# Mutating a nanobody against a putative pterin-4-alpha-carbinolamine dehydratase

The target, a putative pterin-4-alpha-carbinolamine dehydratase from Actinomycetes: MLSDDEVARALQDLTGWTGDARSISRTWTVKGFNGAVQLANVVAWAANRANHHPDIRIHDYKCVTVTSLTHDEGGTTEHDLALARRLNGILDA

The starting binder, a nanobody (VHH): QLQLVESGGGLVQAGGSMRLSCAASRNVSNMLVGWHRQAPGKQRELVAKIFGGLIIYADSVKGRFTISRDNTKNTVYLQMNSLKVEDTAVYYCAAEDVPRDPEYWGQGTQVTVSS

The target site was mostly helical. Its helices presented nonpolar Leu39, Val42, Trp45, Ala46, Ile90 and Leu91, along with Gly35, polar Asn34 and Gln38, and positively charged Arg49 and Arg86. Loops supplied Val30, Asp92 and Ala93.

All structures and outcomes here were computed, and none was checked by experiment. Residues are numbered sequentially along each chain, not by an antibody scheme. The starting nanobody could not be placed reliably on the target.

## 1. Leu32→Phe and Gly53→Ala

What Leu32→Phe in the binder's CDR1 loop and Gly53→Ala in CDR2 produced was tighter predicted binding. A defined complex emerged, with Phe32 against target Val42 and Ala53 against target Asn34. Both mutations added nonpolar surface, which may have helped seat the loops, though their effects were not separated. Both were carried forward.

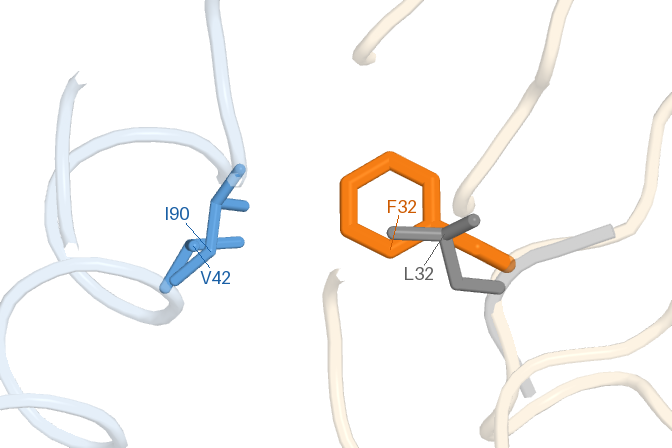
Leu32→Phe near target Val42 and Ile90, with the old binder overlaid on the new pose, the old side chain gray, the new one orange and target residues blue. Each close-up shows one of several predicted models, with close polar atoms joined by dashes; a bond that most other predictions lack is treated as absent in the text.

## 2. Lys49→Phe

Lys49→Phe in CDR2 pushed predicted binding sharply downward. The lysine had formed a hydrogen bond to the backbone of target Ile90. A phenyl ring cannot replace that donor, which may explain why the binder no longer had a reliable pose. Lys49 stayed.

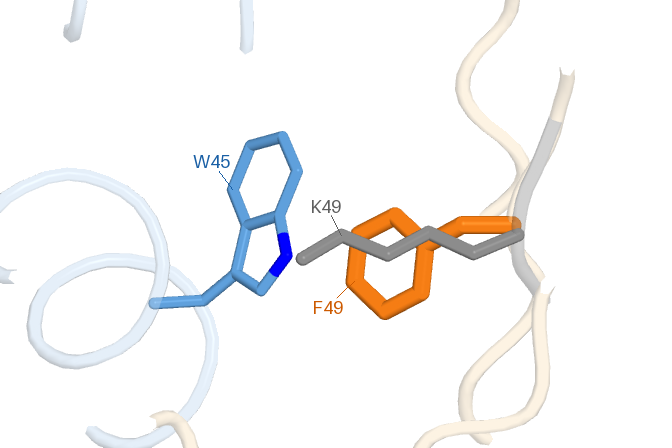
Lys49→Phe and target Trp45, with the old binder overlaid on the new pose.

## 3. Ala53→Arg and Arg100→Trp

The prediction for Ala53→Arg in CDR2 with Arg100→Trp in CDR3 was that binding was far down. Ala53 had rested against target Asn34, and Arg100 against target Gly89 and Ile90. Afterward, no convincing complex formed. Either bulky replacement could have disturbed the fit, and neither was kept.

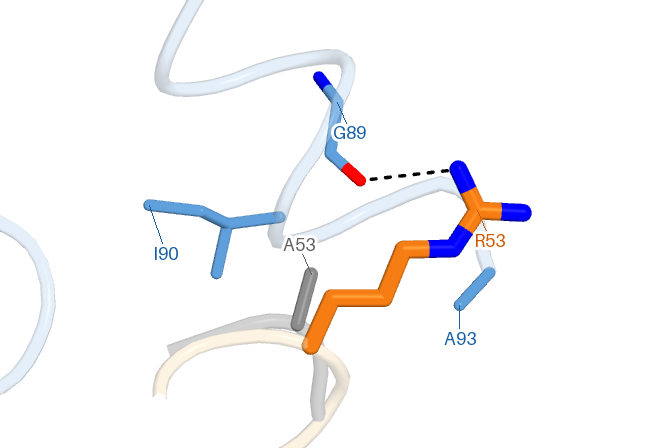
Ala53→Arg and target Gly89, Ile90 and Ala93, with the binders superimposed.

## 4. Val98→Asp

With Val98→Asp in CDR3, predicted affinity decreased greatly relative to the best design so far. Valine had packed against target Trp45, whereas the aspartate variant lacked a dependable pose. Burying a carboxylate strips it of water, a cost this aromatic surface probably could not repay. Val98 was retained.

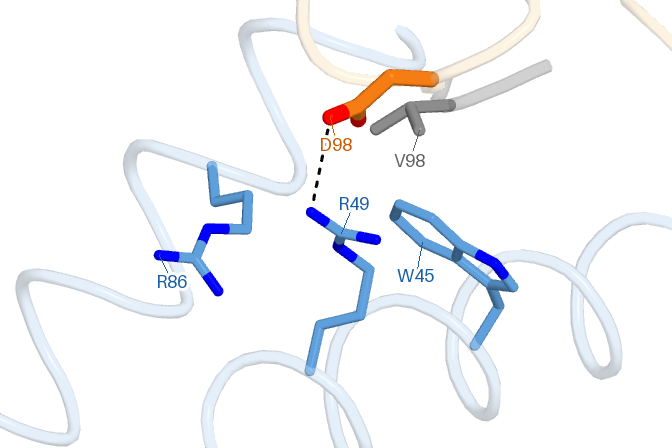
Val98→Asp with target Trp45, Arg49 and Arg86.

## 5. Phe32→Val

The computed verdict on Phe32→Val in CDR1 was greatly reduced binding. Phenylalanine had reached target Val42, but with valine the binder's placement became uncertain. Both side chains are hydrophobic, so the loss suggested that this position also needed size or reach. Phe32 remained.

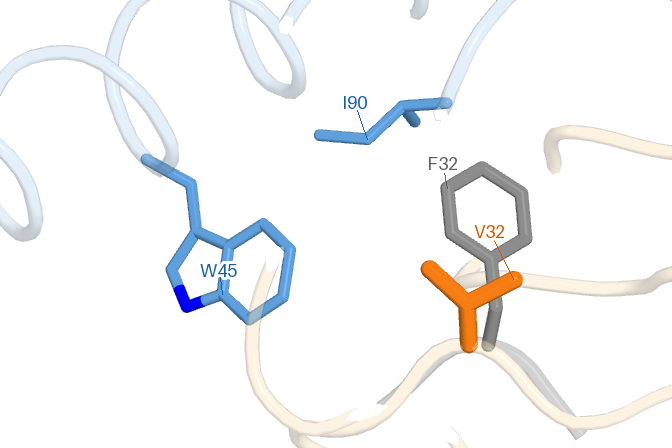
Phe32→Val and target Trp45 and Ile90, with the binders superimposed.

## 6. Arg100→Trp

Applied alone to the best design so far, Arg100→Trp strongly disfavored binding in the model. Arginine had lain against target Gly89 and Ile90, and tryptophan left no trustworthy pose, perhaps because CDR3 could not accommodate its rigid rings. The mutation was discarded. It could have accounted for variant 3 by itself, leaving the effect of Ala53→Arg unknown.

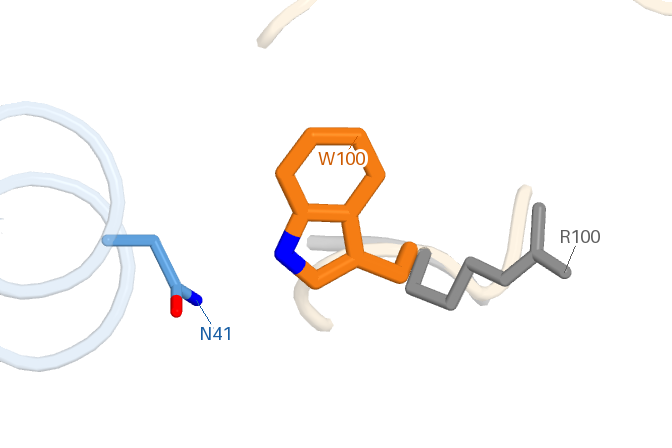
Arg100→Trp and target Asn41, with the binders superimposed.

## 7. Leu54→Phe

Leu54→Phe in CDR2 produced weaker predicted binding. Leucine had touched target Gln38 and Leu39, and the ring reached target Val42 and Leu91 as well. Binder Phe32 also gained target Trp45 and Ile90. However, binder Phe51 lost its packing against target Gln38, and binder Ala53 left target Asn34. The larger side chain may have won its contacts by displacing its neighbors. Leu54 stayed.

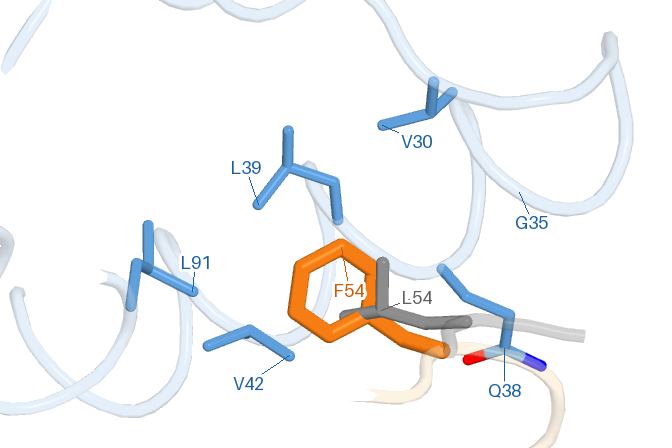
Leu54→Phe with target Val30, Gly35, Gln38, Leu39, Val42 and Leu91.

## 8. Pro102→Leu

Pro102→Leu in CDR3 pushed predicted binding sharply upward. Neither residue touched the target consistently, so direct contact did not explain the gain. Elsewhere, binder Phe32 and Val98 gained packing against target Ile90, while binder Pro99 lost both its contact with that residue and its backbone hydrogen bond to target Arg86. Removing proline's backbone constraint may have let the loop settle differently. Leu102 was carried forward.

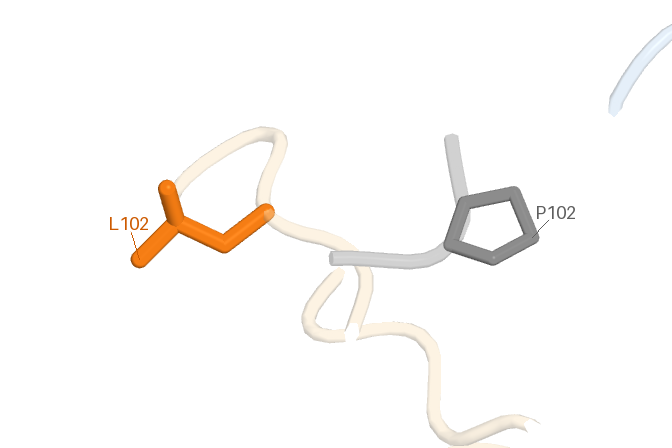
Pro102→Leu with the binders superimposed and no target residue near enough to draw.

## 9. Leu54→Gln

The call for Leu54→Gln was that predicted binding was far down. Leucine had nestled against target Gln38 and Leu39, but glutamine gave no well-defined complex. The two are similar in size, so the likelier problem was a polar amide where nonpolar packing was needed. Leucine was kept.

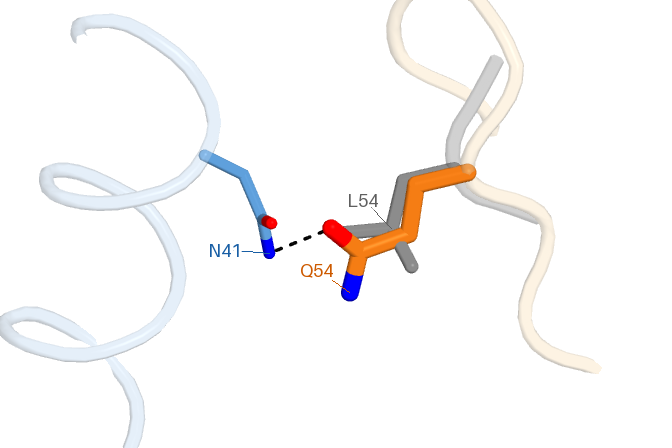
Leu54→Gln and target Asn41, with the binders superimposed.

## 10. Phe32→Met and Asp101→Pro

With Phe32→Met in CDR1 and Asp101→Pro in CDR3, modelled affinity fell far below that of the best design so far. Methionine kept contact with target Ile90 but lost target Val42. Proline still touched target Arg49 but gave up aspartate's salt bridges to target Arg49 and Arg86. Binder Phe51 also lost target Trp45, and binder Val98 lost target Ile90. Looser packing and lost charge pairing could both have contributed, and the pair was dropped.

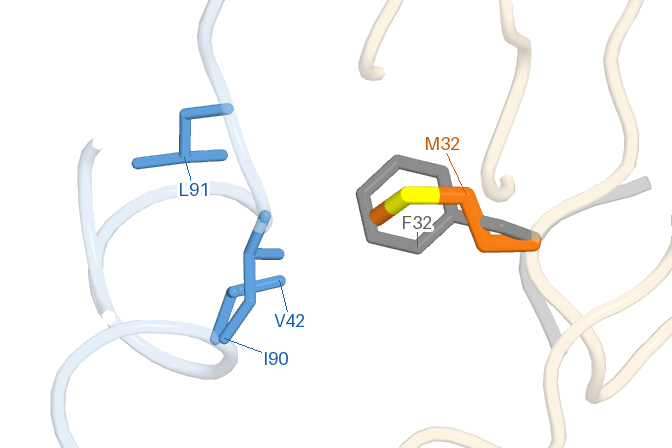
Phe32→Met with target Val42, Ile90 and Leu91.

## 11. Ile56→Gln

The verdict on Ile56→Gln in CDR2 was greatly reduced predicted binding. Isoleucine had leaned on target Leu91, and the glutamine variant could not be positioned with confidence. As at binder position 54, an amide was probably a poor partner for a hydrocarbon surface. Ile56 remained.

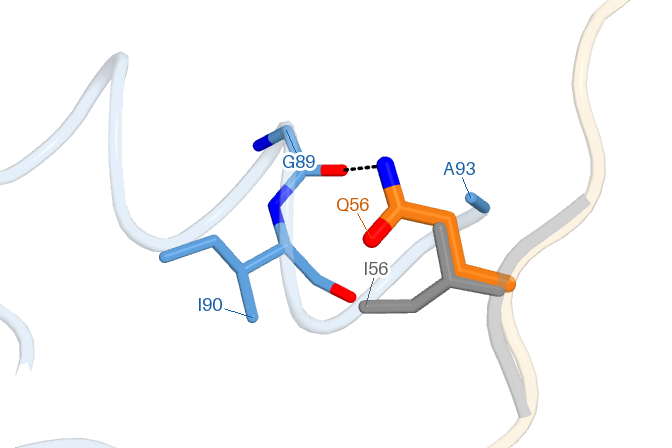
Ile56→Gln and target Gly89, Ile90 and Ala93, with the binders superimposed.

## 12. Phe51→Tyr and Pro99→Arg

Applied together, Phe51→Tyr in CDR2 and Pro99→Arg in CDR3 favored binding in the model. Tyrosine preserved packing against target Gln38, Val42 and Trp45 and added a hydrogen bond to target Asn41. The backbone hydrogen bond to target Gln38 passed from binder position 51 to Ala53. Arg99, like the proline, lay against target Trp45.

Elsewhere, binder Glu96 gained a salt bridge to target Arg86 and binder Ile56 reached target Ala93, while binder Leu54 lost target Gln38. Neither mutation could be credited alone, and both were carried forward.

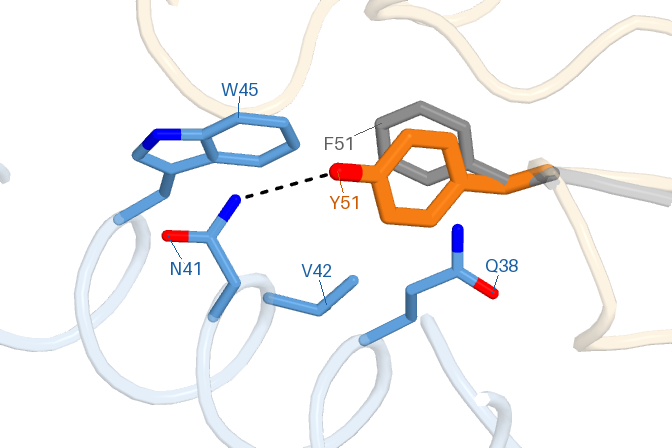
Phe51→Tyr with target Gln38, Asn41, Val42 and Trp45.

## 13. Arg100→Asn

What Arg100→Asn produced was essentially unaltered predicted binding. By this stage arginine only grazed target Arg49, and asparagine did the same. The positive charge thus seemed dispensable here, consistent with tryptophan's earlier problem being its bulk. The best design so far kept Arg100.

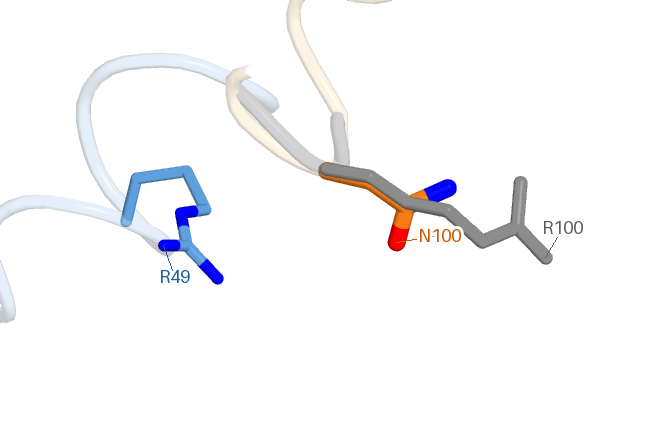
Arg100→Asn with target Arg49.

## 14. Leu54→Thr and Val98→Met

Leu54→Thr in CDR2 and Val98→Met in CDR3 drove predicted binding steeply downward. Leu54 had contacted target Leu39, and Val98 target Trp45 and Ile90, but the variant had no credible pose. Threonine may have been too short and polar, or methionine too long for the space. Both were discarded.

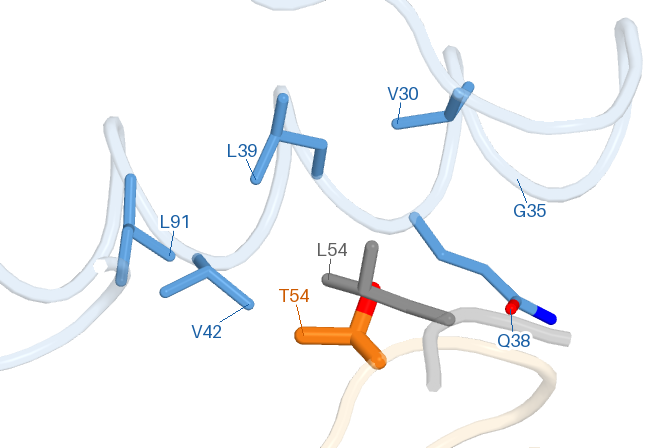
Leu54→Thr with target Val30, Gly35, Gln38, Leu39, Val42 and Leu91.

## 15. Tyr51→Gly

For Tyr51→Gly, the computed call was that binding was down. Removing the side chain erased packing against target Gln38, Val42 and Trp45 and the hydrogen bond to target Asn41. Gly51 took over Ala53's backbone hydrogen bond to target Gln38, and binder Leu54 touched that residue again, but these apparently did not make up for the missing surface. Tyr51 was retained.

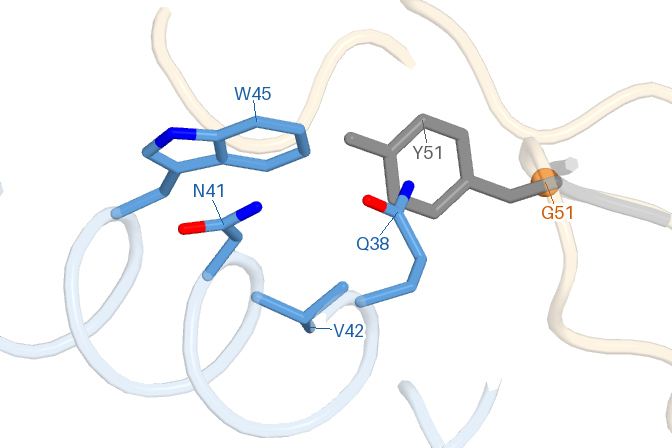
Tyr51→Gly with target Gln38, Asn41, Val42 and Trp45.

## 16. Ala53→Ser

With Ala53→Ser, predicted affinity roughly matched that of the best design so far. Serine kept the backbone hydrogen bond to target Gln38 and traded packing against target Asn34 for new hydrogen bonds to target Gln38 and the backbone of target Gly35. Such bonds replace ones made with water, which may be why they brought no net gain. Ala53 stayed.

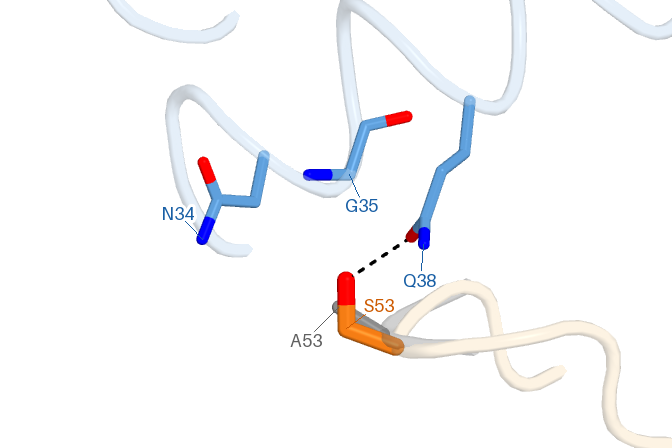
Ala53→Ser with target Asn34, Gly35 and Gln38.

## 17. Tyr51→Asp and Arg99→Trp

The modelled verdict on Tyr51→Asp with Arg99→Trp was greatly reduced binding. Both original residues had touched target Trp45, and the tyrosine had also engaged target Gln38, Asn41 and Val42. No reliable complex remained. A charge facing nonpolar surface or a bulky ring in CDR3 could have been responsible, and neither mutation was kept.

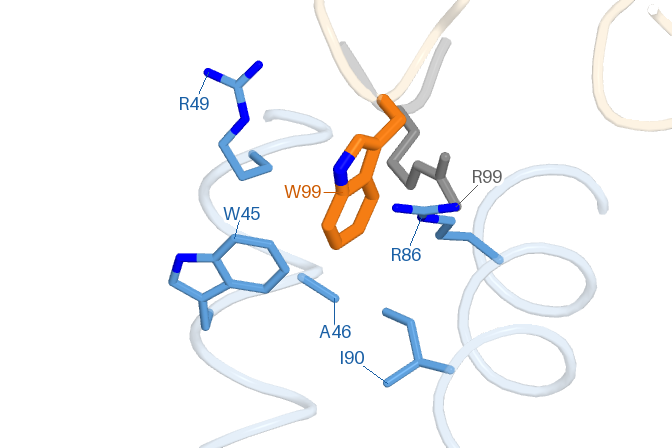
Arg99→Trp and target Trp45, Ala46, Arg49, Arg86 and Ile90, with the binders superimposed.

## 18. Tyr51→Ile

Applied to the best design so far, Tyr51→Ile was predicted to favor binding. Isoleucine maintained packing against target Gln38, Val42 and Trp45 without the hydrogen bond to target Asn41. Binder Leu54 regained contact with target Gln38, while binder Ala53 lost its backbone hydrogen bond there. Nonpolar fit appeared to matter more than a ring or a hydroxyl. Ile51 was carried forward.

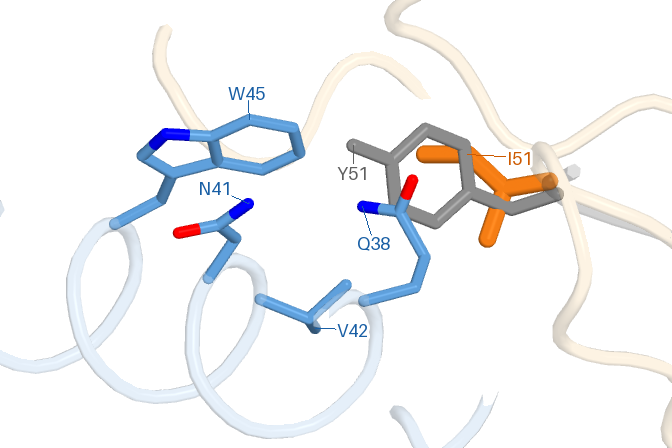
Tyr51→Ile with target Gln38, Asn41, Val42 and Trp45.

## 19. Lys49→Phe and Ala58→Trp

Lys49→Phe and Ala58→Trp, both in CDR2, produced much weaker predicted binding. Lys49 had hydrogen-bonded to the backbone of target Ile90, while Ala58 had only brushed target Ala93. The variant's placement was uncertain. Lys49→Phe alone had done similar damage in variant 2, so Trp58 offered no evident rescue, and its own effect remained unknown. Both were dropped.

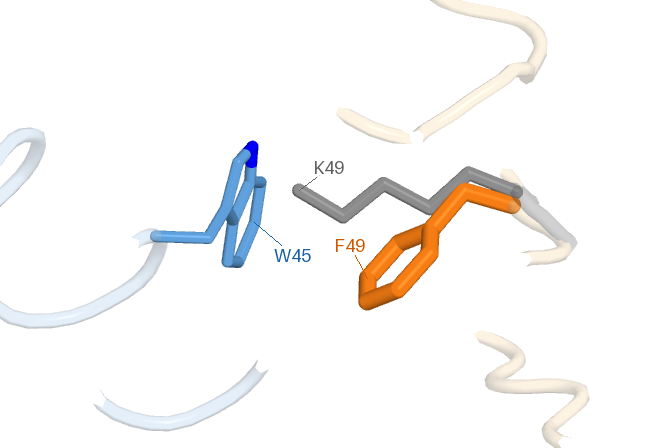
Lys49→Phe and target Trp45, with the binders superimposed.

## What this target wants from a binder

The best design overall was variant 18: QLQLVESGGGLVQAGGSMRLSCAASRNVSNMFVGWHRQAPGKQRELVAKIIGALIIYADSVKGRFTISRDNTKNTVYLQMNSLKVEDTAVYYCAAEDVRRDLEYWGQGTQVTVSS

It carried Leu32→Phe, Phe51→Ile, Gly53→Ala, Pro99→Arg and Pro102→Leu. Its interface was modelled with confidence, and its predicted binding was far better than that of the starting nanobody.

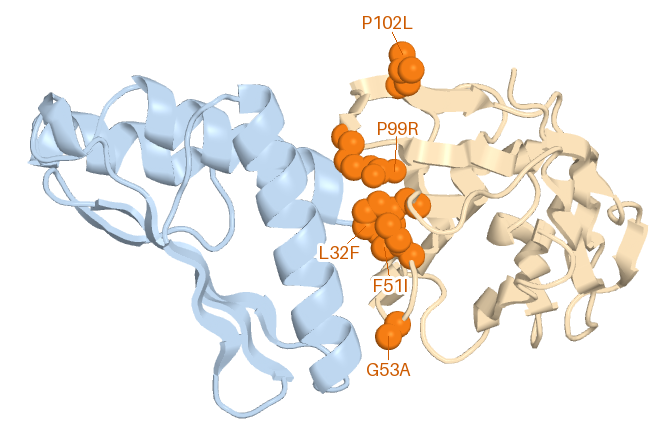
The whole final complex, with the target pale blue, the binder pale orange and side chains that differ from the start as orange spheres.

Above all, the predictions favored well-sized hydrophobic side chains across the target's helices. Binder Phe32 covered target Val42 and Ile90, and binder Ile51 spanned target Gln38, Val42 and Trp45. Binder Leu54 met target Val30, Gln38 and Leu39, binder Ile56 met target Leu91 and Ala93, and binder Val98 met target Trp45, Ala46 and Ile90. Around these, binder Arg99 lay against target Trp45 and framework Leu46 against target Ala93.

The favored design also kept polar anchors: binder Lys49 donated a hydrogen bond to the backbone of target Ile90, and binder Asp101 paired with target Arg86, although that aspartate was never mutated alone. Small alanine or serine suited binder position 53, and arginine or asparagine suited position 100. Leucine was preferred to proline at 102, probably through its effect on loop shape.

The predictions argued against glutamine at binder positions 54 and 56, aspartate at 98, shrinking 32 to valine or 51 to glycine, and large aromatic rings at 49, 54 or 100. Extra contacts or hydrogen bonds did not by themselves raise predicted affinity, which seemed to depend more on each side chain fitting its space without unsettling its neighbors.